# A nanobody against a bacterial DUF7718 protein

The target is a bacterial protein containing a DUF7718 domain.

Target sequence: MNEKSFLVLLGDSTQDRYRFSCQTTKGRVAIFLVQYEAFIDGEWHAVVRYDTAHGFPHRDLLHPNQAEEKTEFQNYTNAEVLSLGQEDIKRNWQTYRAHYEQEMKK

Starting nanobody (VHH, 122 residues): QVQLVETGGGLVQPGGSLRLSCTASGFTSSGYFSYWVRQAPGKGLEWLSGIGTNGDVTSYARSVKGRFTISRDNAKNTLYLQMNSLQPDDTAVYFCVKDRINIRTLEETAYWGQGTQVTVSS

Co-folded model of the target and the binder:
């Protein structure tokens, strides 16, 4: 079982990053995590996460003051959701950040 | 006992170079994402550079890109930062950080070093 993890800065900002962690078995993605993190008011916040923690791929949308929202990806492989999760974060992290920050102001 | 120890700081003239090292003990750090941050006098923490567990993915803050190089030697449990073309505004305490998320439980573990002073002055 091989594990690979890294962090990538998003845009030209040191206040926005995504975290990648992945384990493979026999050439297949067995478990993964991809998480957008935002530095807000002196702390790193997890904002959106794609993971397999319950044995299937899903997205968790996190909130500062509410329970997370889960979206399941039925009929997708782990590798497909890993890829689409990275692309979603790379394209949409600014929107995710803006919504999270607006919720913190409430 | 878990410990991260930074070495290699000191006084250097503008344009000079330093190599920082961060050696982990009390745990195997090969499974950890590793990065450097710094704190200049009177300022907040500035993230500088990070390196993935296998050393194949690196990232750099814009302020240091092209001048600083991050690397790791997992066999020696050591993280490095090569700093070239140092200027007075690079004066800061430099911290090593090692960070891992448990991919099954989503629990995060982060270890911080005590910091090493870098002073760039004529």
């Amino acid at each position: 079982m091989n594990e690979k993890s890294f962090l990538v800065l998003l845009g030209d900002s040191t206040q926005d990053r995504y975290r990648f962690s992945c384990q493979t078995t026999k050439g297949r993605v067995a478990i993964f995590l991809v998480q957008y993190e935002a530095f807000i008011d002196g702390e790193w916040h997890a904002v959106v996460r794609y993971d397999t923690a319950h044995g299937f791929p899903h997205r968790d949308l996190l909130h500062p003051n509410q329970a997370e929202e889960k979206t399941e990806f039925q009929n997708y492989t782990n590798a497909e959701v890993l890829s689409l999760g990275q692309e979603d974060i790379k394209r949409n992290w600014q929107t995710y950040r803006a919504h999270y920050e607006q919720e913190m102001k409430k | 006992q878990v410990q991260l120890v930074e070495t290699g700081g000191g006084l250097v003239q503008p344009g000079g170079s330093l190599r920082l090292s961060c050696t982990a003990s009390g745990f195997t750090s090969s499974g950890y994402f590793s990065y450097w941050v710094r704190q200049a006098p009177g300022k907040g923490l500035e993230w500088l550079s990070g390196i993935g567990t296998n050393g194949d993915v690196t990232s750099y803050a814009r302020s240091v890109k092209g001048r600083f190089t991050i690397s790791r030697d997992n066999a020696k449990n050591t993280l490095y930062l090569q700093m070239n073309s140092l200027q007075p505004d690079d004066t800061a305490v430099y911290f090593c950080v090692k960070d891992r998320i448990n991919i099954r439980t989503l629990e995060e573990t982060a270890y911080w070093g005590q910091g090493t002073q870098v002073t760039v002055s004529s």

The site lies mostly on the target's strands, taking in E3 to L9, R19, S21 to Q23, I31 to L33, E37 and R49, along with loop residues G11, D12 and T14. Numbering is sequential along each chain and follows no antibody scheme.

All structures and effects on binding described here are computed predictions, not measurements. Each candidate makes substitutions in the parent sequence, the best nanobody so far.

## CDR3, CDR1 and the target's strands

What happens with I to W at position 101, where the CDR3 isoleucine rests against target R19 and L33?

The substitution is predicted to impair binding, and the nanobody can no longer be placed reliably. Tryptophan may be too bulky for this spot.

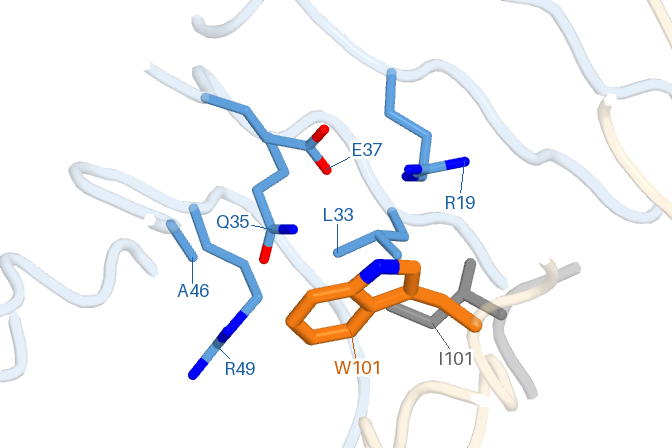
I to W at position 101 near target R19 and L33, with the old side chain gray, the new one orange and target residues blue. Throughout, dashed lines are the polar contacts of just the one model drawn; the text counts only contacts that most of the models share.

How about D to W at position 99, whose aspartate forms a salt bridge with target R19?

Binding is predicted to be impaired, and no dependable complex emerges. The lost charge, the added bulk or both could be responsible.

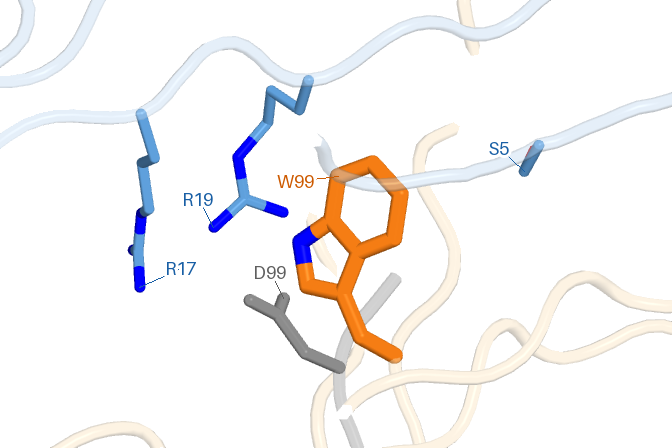
D to W at position 99, with target S5, R17 and R19.

The nanobody's F33, in CDR1, touches target F6 and L7, and its V57, in CDR2, touches target F6. What comes of F to W at position 33 with V to P at position 57?

Together they are predicted to impair binding, leaving the orientation uncertain. A larger ring might crowd the strand and proline might distort CDR2, but their effects cannot be separated.

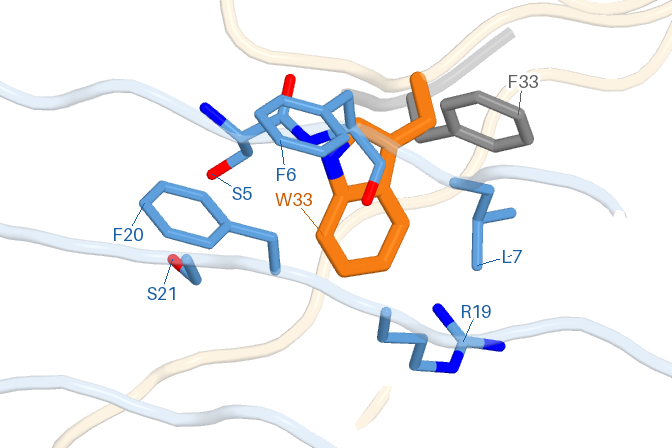
F to W at position 33, with target S5, F6 and L7.

What if F to R at position 33 replaces that same ring, while L to D at position 106 replaces a leucine lying against target R49?

This candidate is predicted to impair binding and has no clear placement. Both substitutions put charge where a hydrophobic side chain makes contact, and either could be costly.

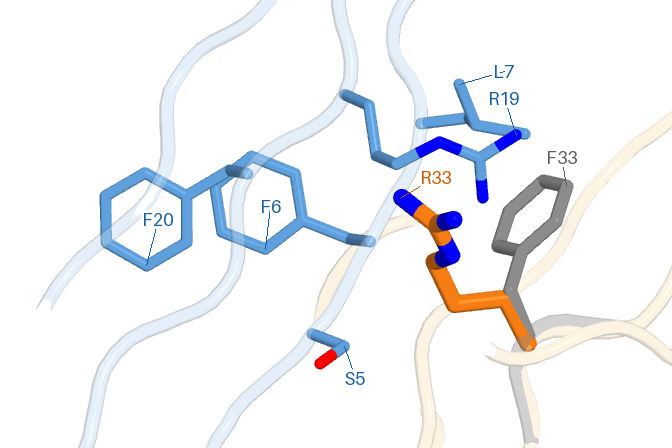
F to R at position 33, laid onto the parent's pose near target F6 and L7.

How does D to Q at position 99 fare, given the aspartate's salt bridge to target R19?

It is predicted to impair binding, with the complex unresolved. Glutamine, like tryptophan, is neutral and larger than aspartate, so charge and size both remain possible causes.

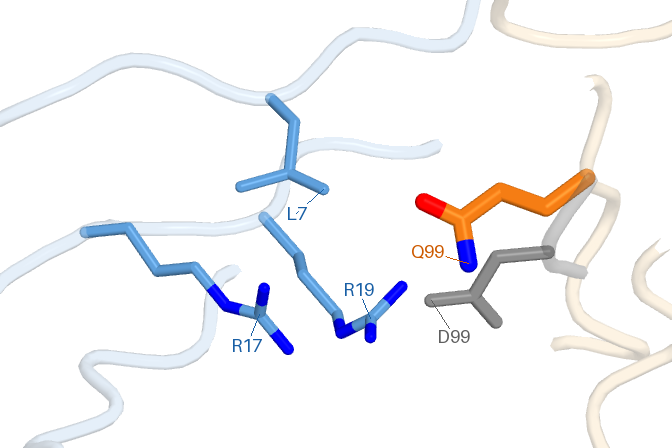
D to Q at position 99, with target L7, R17 and R19.

## CDR2 and the target's N-terminal strand

What follows from N to G at position 54, where the asparagine only grazes target K4?

Predicted binding is essentially unchanged, and the parent sequence stays. Glycine makes no lasting contact, suggesting that the asparagine contributes little.

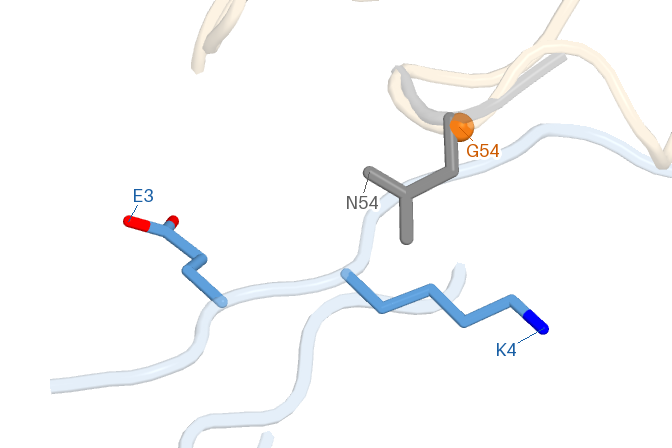
N to G at position 54, with target E3 and K4.

The nanobody's Y35 has no persistent target contact, while its T53 touches target S5 and hydrogen-bonds to that residue's backbone. What about Y to W at position 35 with T to R at position 53?

The pair is predicted to impair binding, and its docking is uncertain. A long arginine may disturb the backbone pairing, though the tryptophan could also be at fault.

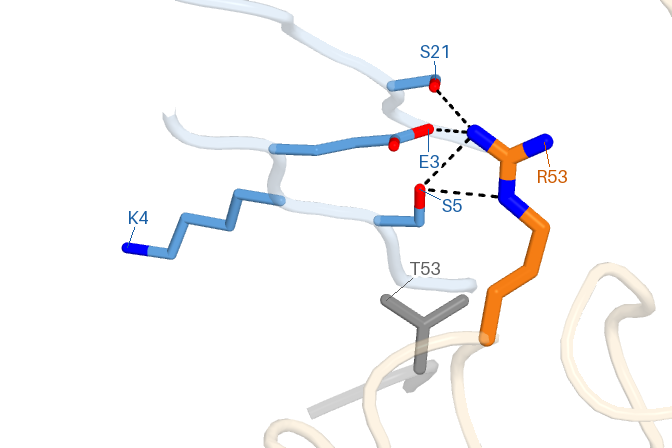
T to R at position 53, with target E3, K4 and S5.

What happens when N to F at position 54, at the fringe of target K4, accompanies D to G at position 99, the partner of target R19?

This candidate is predicted to improve binding and becomes the parent sequence. F54 lies against target E3 and K4, while G99 makes no stable contact. The nanobody's T53 also gains a hydrogen bond to the target's E3 backbone, and its L106 reaches target L33. The ring may add useful packing, or glycine may let CDR3 settle, but neither is tested alone. The position 99 salt bridge appears dispensable in this combination.

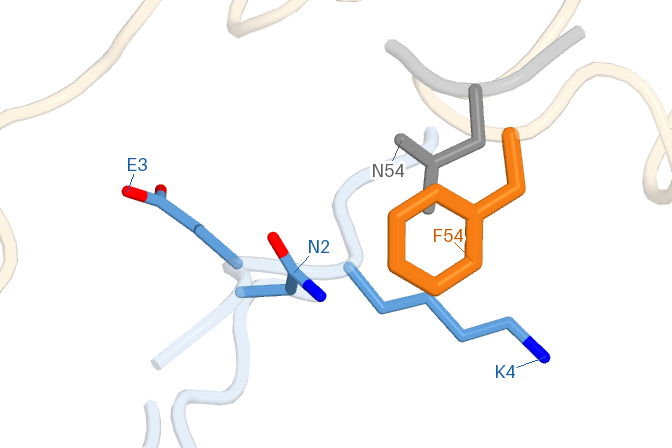
N to F at position 54, with target N2, E3 and K4.

What does T to P at position 53 do, now that the threonine bonds to the backbone of target E3 and S5?

It is predicted to impair binding severely, with no trustworthy placement. Proline lacks both a backbone NH and a side-chain donor, which probably undoes the pairing with this strand.

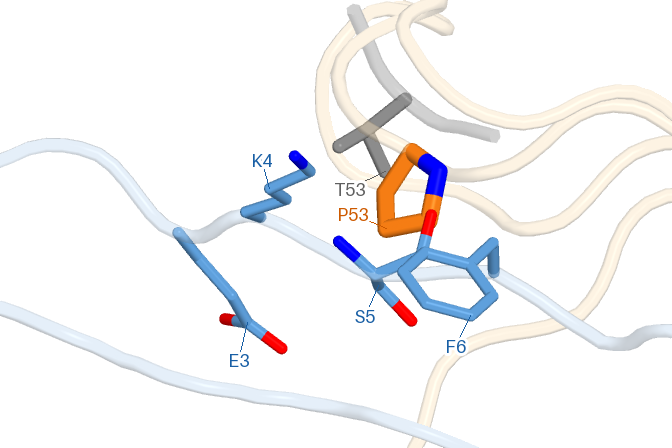
T to P at position 53, laid onto the parent's pose near target E3 and S5.

And S to N at position 59, where the serine touches target V8 and hydrogen-bonds to the backbone of target L9?

Binding is predicted to be greatly impaired, and the complex is ill defined. Asparagine can donate a hydrogen bond too, but may be too large to do so here.

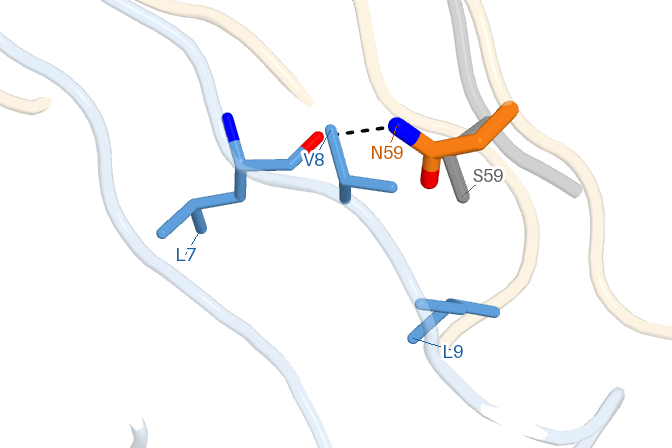
S to N at position 59, with target L7, V8 and L9.

## Side-chain contacts across the CDRs

What is the effect of L to Q at position 106, whose leucine meets target L33 and R49?

Predicted binding holds about level, and the substitution is not carried forward. Glutamine keeps those contacts and adds hydrogen bonds to target R49 and D51, while the nanobody's R104 loses touch with target I31. Gains and losses may cancel.

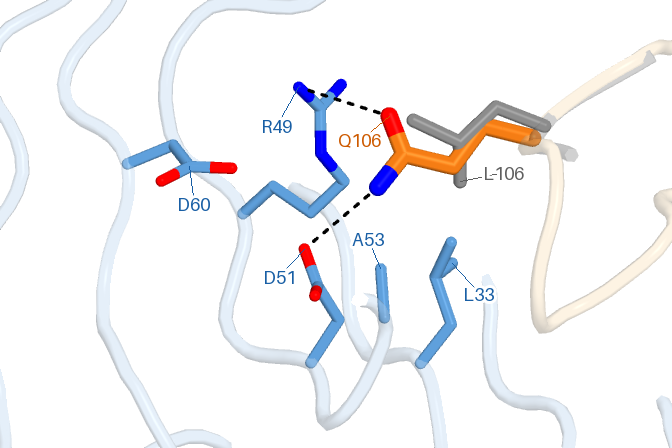
L to Q at position 106, with target L33, R49 and D51.

How about V to L at position 57, where the valine sits against target F6?

The substitution is predicted to impair binding sharply, leaving no reliable arrangement. Both residues are hydrophobic, so valine's compact, strand-favoring shape is probably what matters.

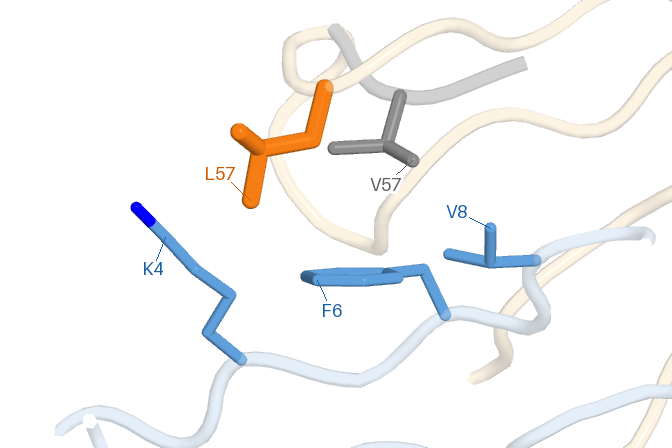
V to L at position 57, with target K4, F6 and V8.

What comes of F to V at position 33, whose ring spans target S5, F6 and L7?

A large impairment of binding is predicted, and the nanobody's position becomes uncertain. Valine is likely too short to cover this stretch.

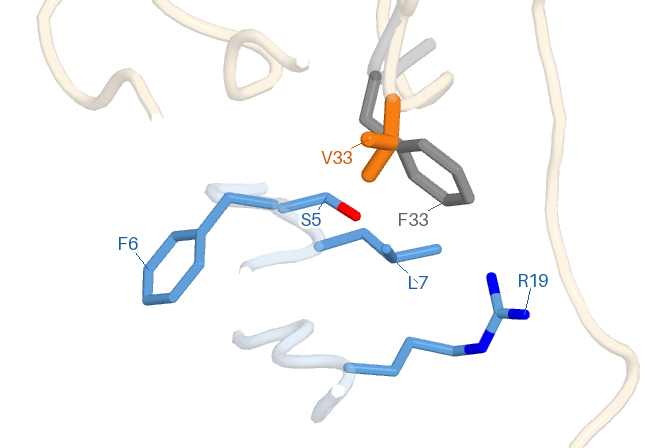
F to V at position 33, laid onto the parent's pose near target S5, F6 and L7.

What about D to I at position 56, where the aspartate forms a salt bridge with target K4?

It is predicted to impair binding. Isoleucine finds no consistent partner, so the charge pair seems to be lost without compensation.

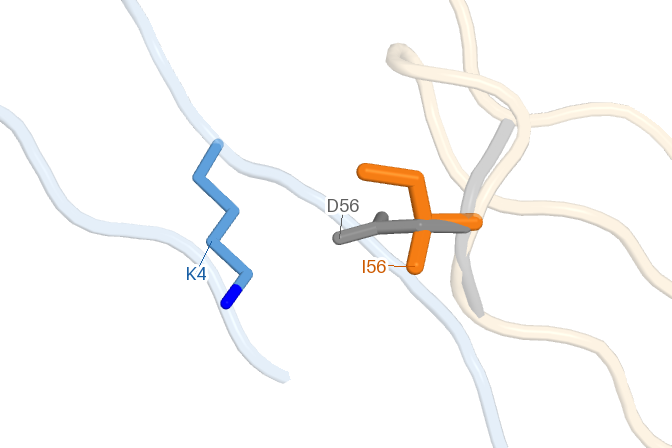
D to I at position 56, with target K4.

## CDR2 and the target's backbone

How does T to D at position 53 fare, replacing the threonine bonded to the backbone of target E3 and S5?

It is predicted to improve binding and joins the parent sequence. Aspartate keeps the bonds to target S5, loses the bond to E3 and now touches K4. Elsewhere, the nanobody's G31 gains a backbone hydrogen bond to target S5, and its R62 rests against target D12. The nanobody may be sitting more snugly along the strand.

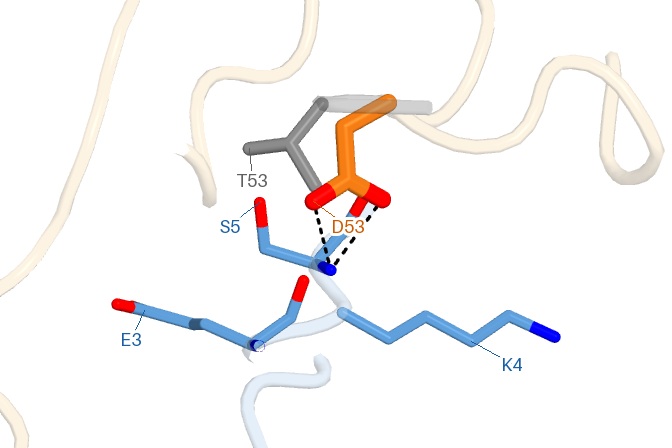
T to D at position 53, with target E3, K4 and S5.

What if D to F at position 53, against target K4 and S5, comes with R to Y at position 104, against target I31?

The combination is predicted to impair binding heavily and yields no dependable complex. A ring at 53 could obstruct the backbone pairing, although the tyrosine's share is unknown.

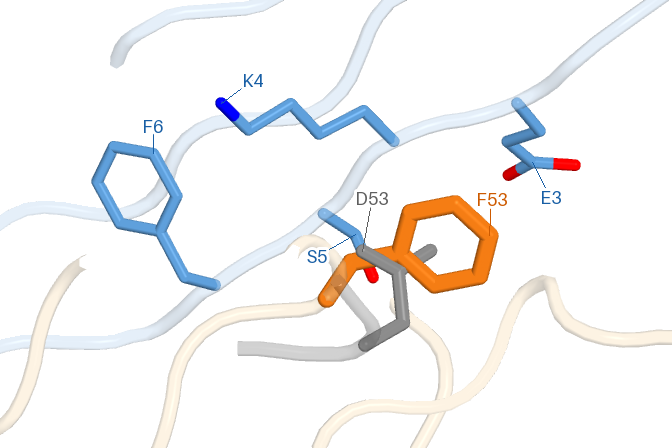
D to F at position 53, laid onto the parent's pose near target K4 and S5.

What does S to V at position 59 do to a design whose serine contacts target V8 and the L9 backbone?

Binding is predicted to be strongly impaired, with no clear docking. Valine has no hydroxyl for the hydrogen bond, and its branch may crowd the strand.

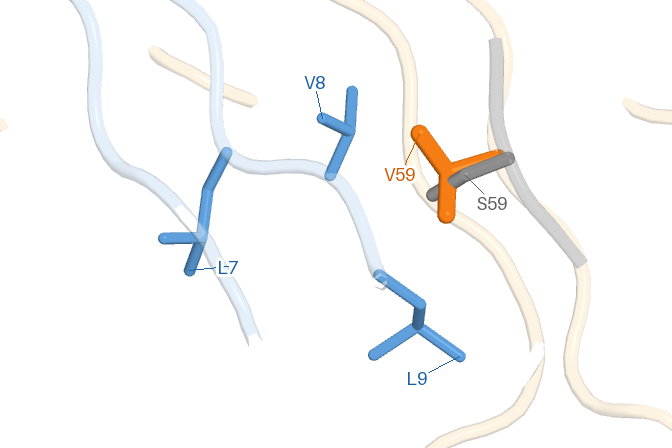
S to V at position 59, laid onto the parent's pose near target V8 and L9.

And S to M at position 59, at the same contact with target V8 and L9?

This too is predicted to impair binding severely, and the placement is unreliable. Alongside asparagine and valine, the result suggests a need for serine's small size, its hydroxyl or both.

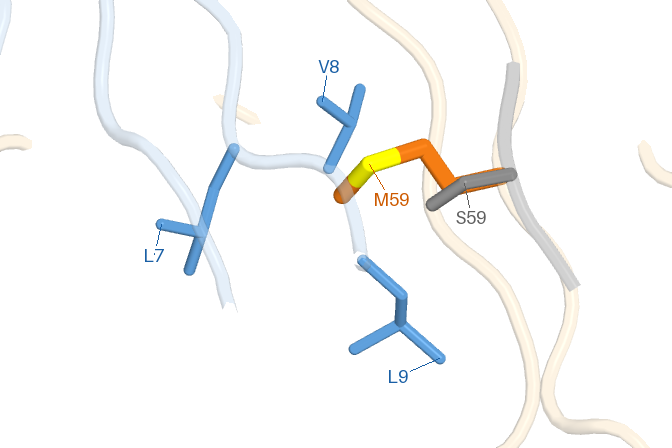
S to M at position 59, laid onto the parent's pose near target V8 and L9.

What happens with D to N at position 53, where the aspartate touches target K4 and bonds to the S5 backbone?

The substitution is predicted to improve binding and is kept. Asparagine retains the target K4 contact and S5 bonds, and restores a hydrogen bond to the E3 backbone. Its amide can donate to a backbone carbonyl where a charged aspartate cannot, which plausibly explains the gain.

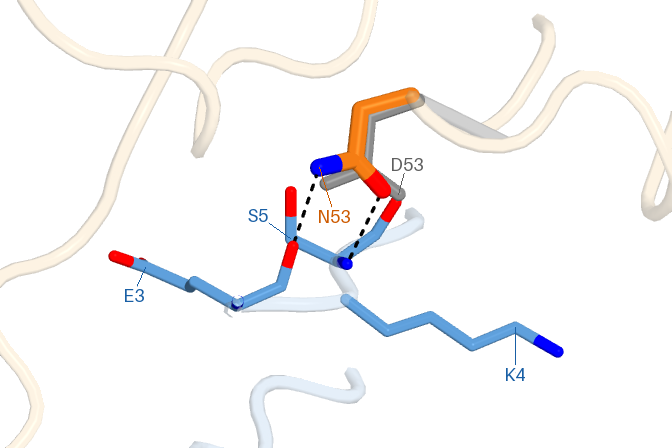
D to N at position 53, with target E3, K4 and S5.

## The whole interface

The best design carries T to N at position 53, N to F at position 54 and D to G at position 99. Together these are predicted to improve binding greatly over the start.

Final sequence: QVQLVETGGGLVQPGGSLRLSCTASGFTSSGYFSYWVRQAPGKGLEWLSGIGNFGDVTSYARSVKGRFTISRDNAKNTLYLQMNSLQPDDTAVYFCVKGRINIRTLEETAYWGQGTQVTVSS

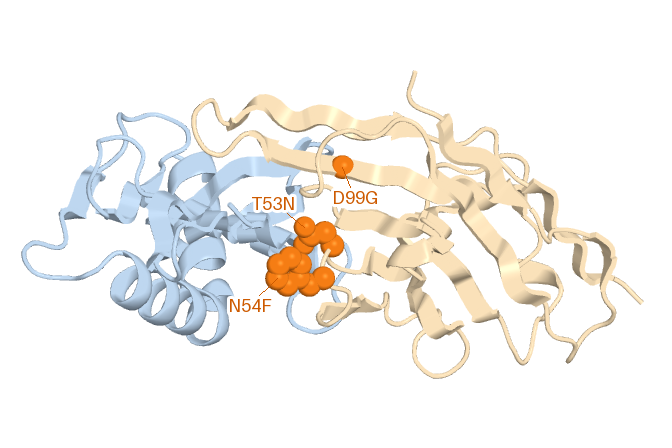
The final complex, with the target pale blue, the nanobody pale orange and side chains that differ from the start as orange spheres.

The predictions favor a binder that fits closely along target E3 to L9. For bonding to that backbone, they prefer small polar side chains: asparagine over aspartate over threonine at 53, and serine at 59. Along the same strand they favor phenylalanine at 33, valine at 57 and aspartate at 56, opposite target K4. Phenylalanine at 54 and glycine at 99 are supported only as a pair.

In the modelled complex, the nanobody's I101, I103 and L106 cover the neighboring strands, and position 106 also tolerates glutamine. Its K65, R100 and E108 form salt bridges with target D12, E3 and R19 respectively, though no candidate tests them.

The predictions argue against proline at 53, larger residues at 59, leucine at 57, valine at 33, isoleucine at 56, tryptophan at 101, and tryptophan or glutamine at 99. Bulky residues at 53 also look unfavorable, although that evidence comes only from paired substitutions.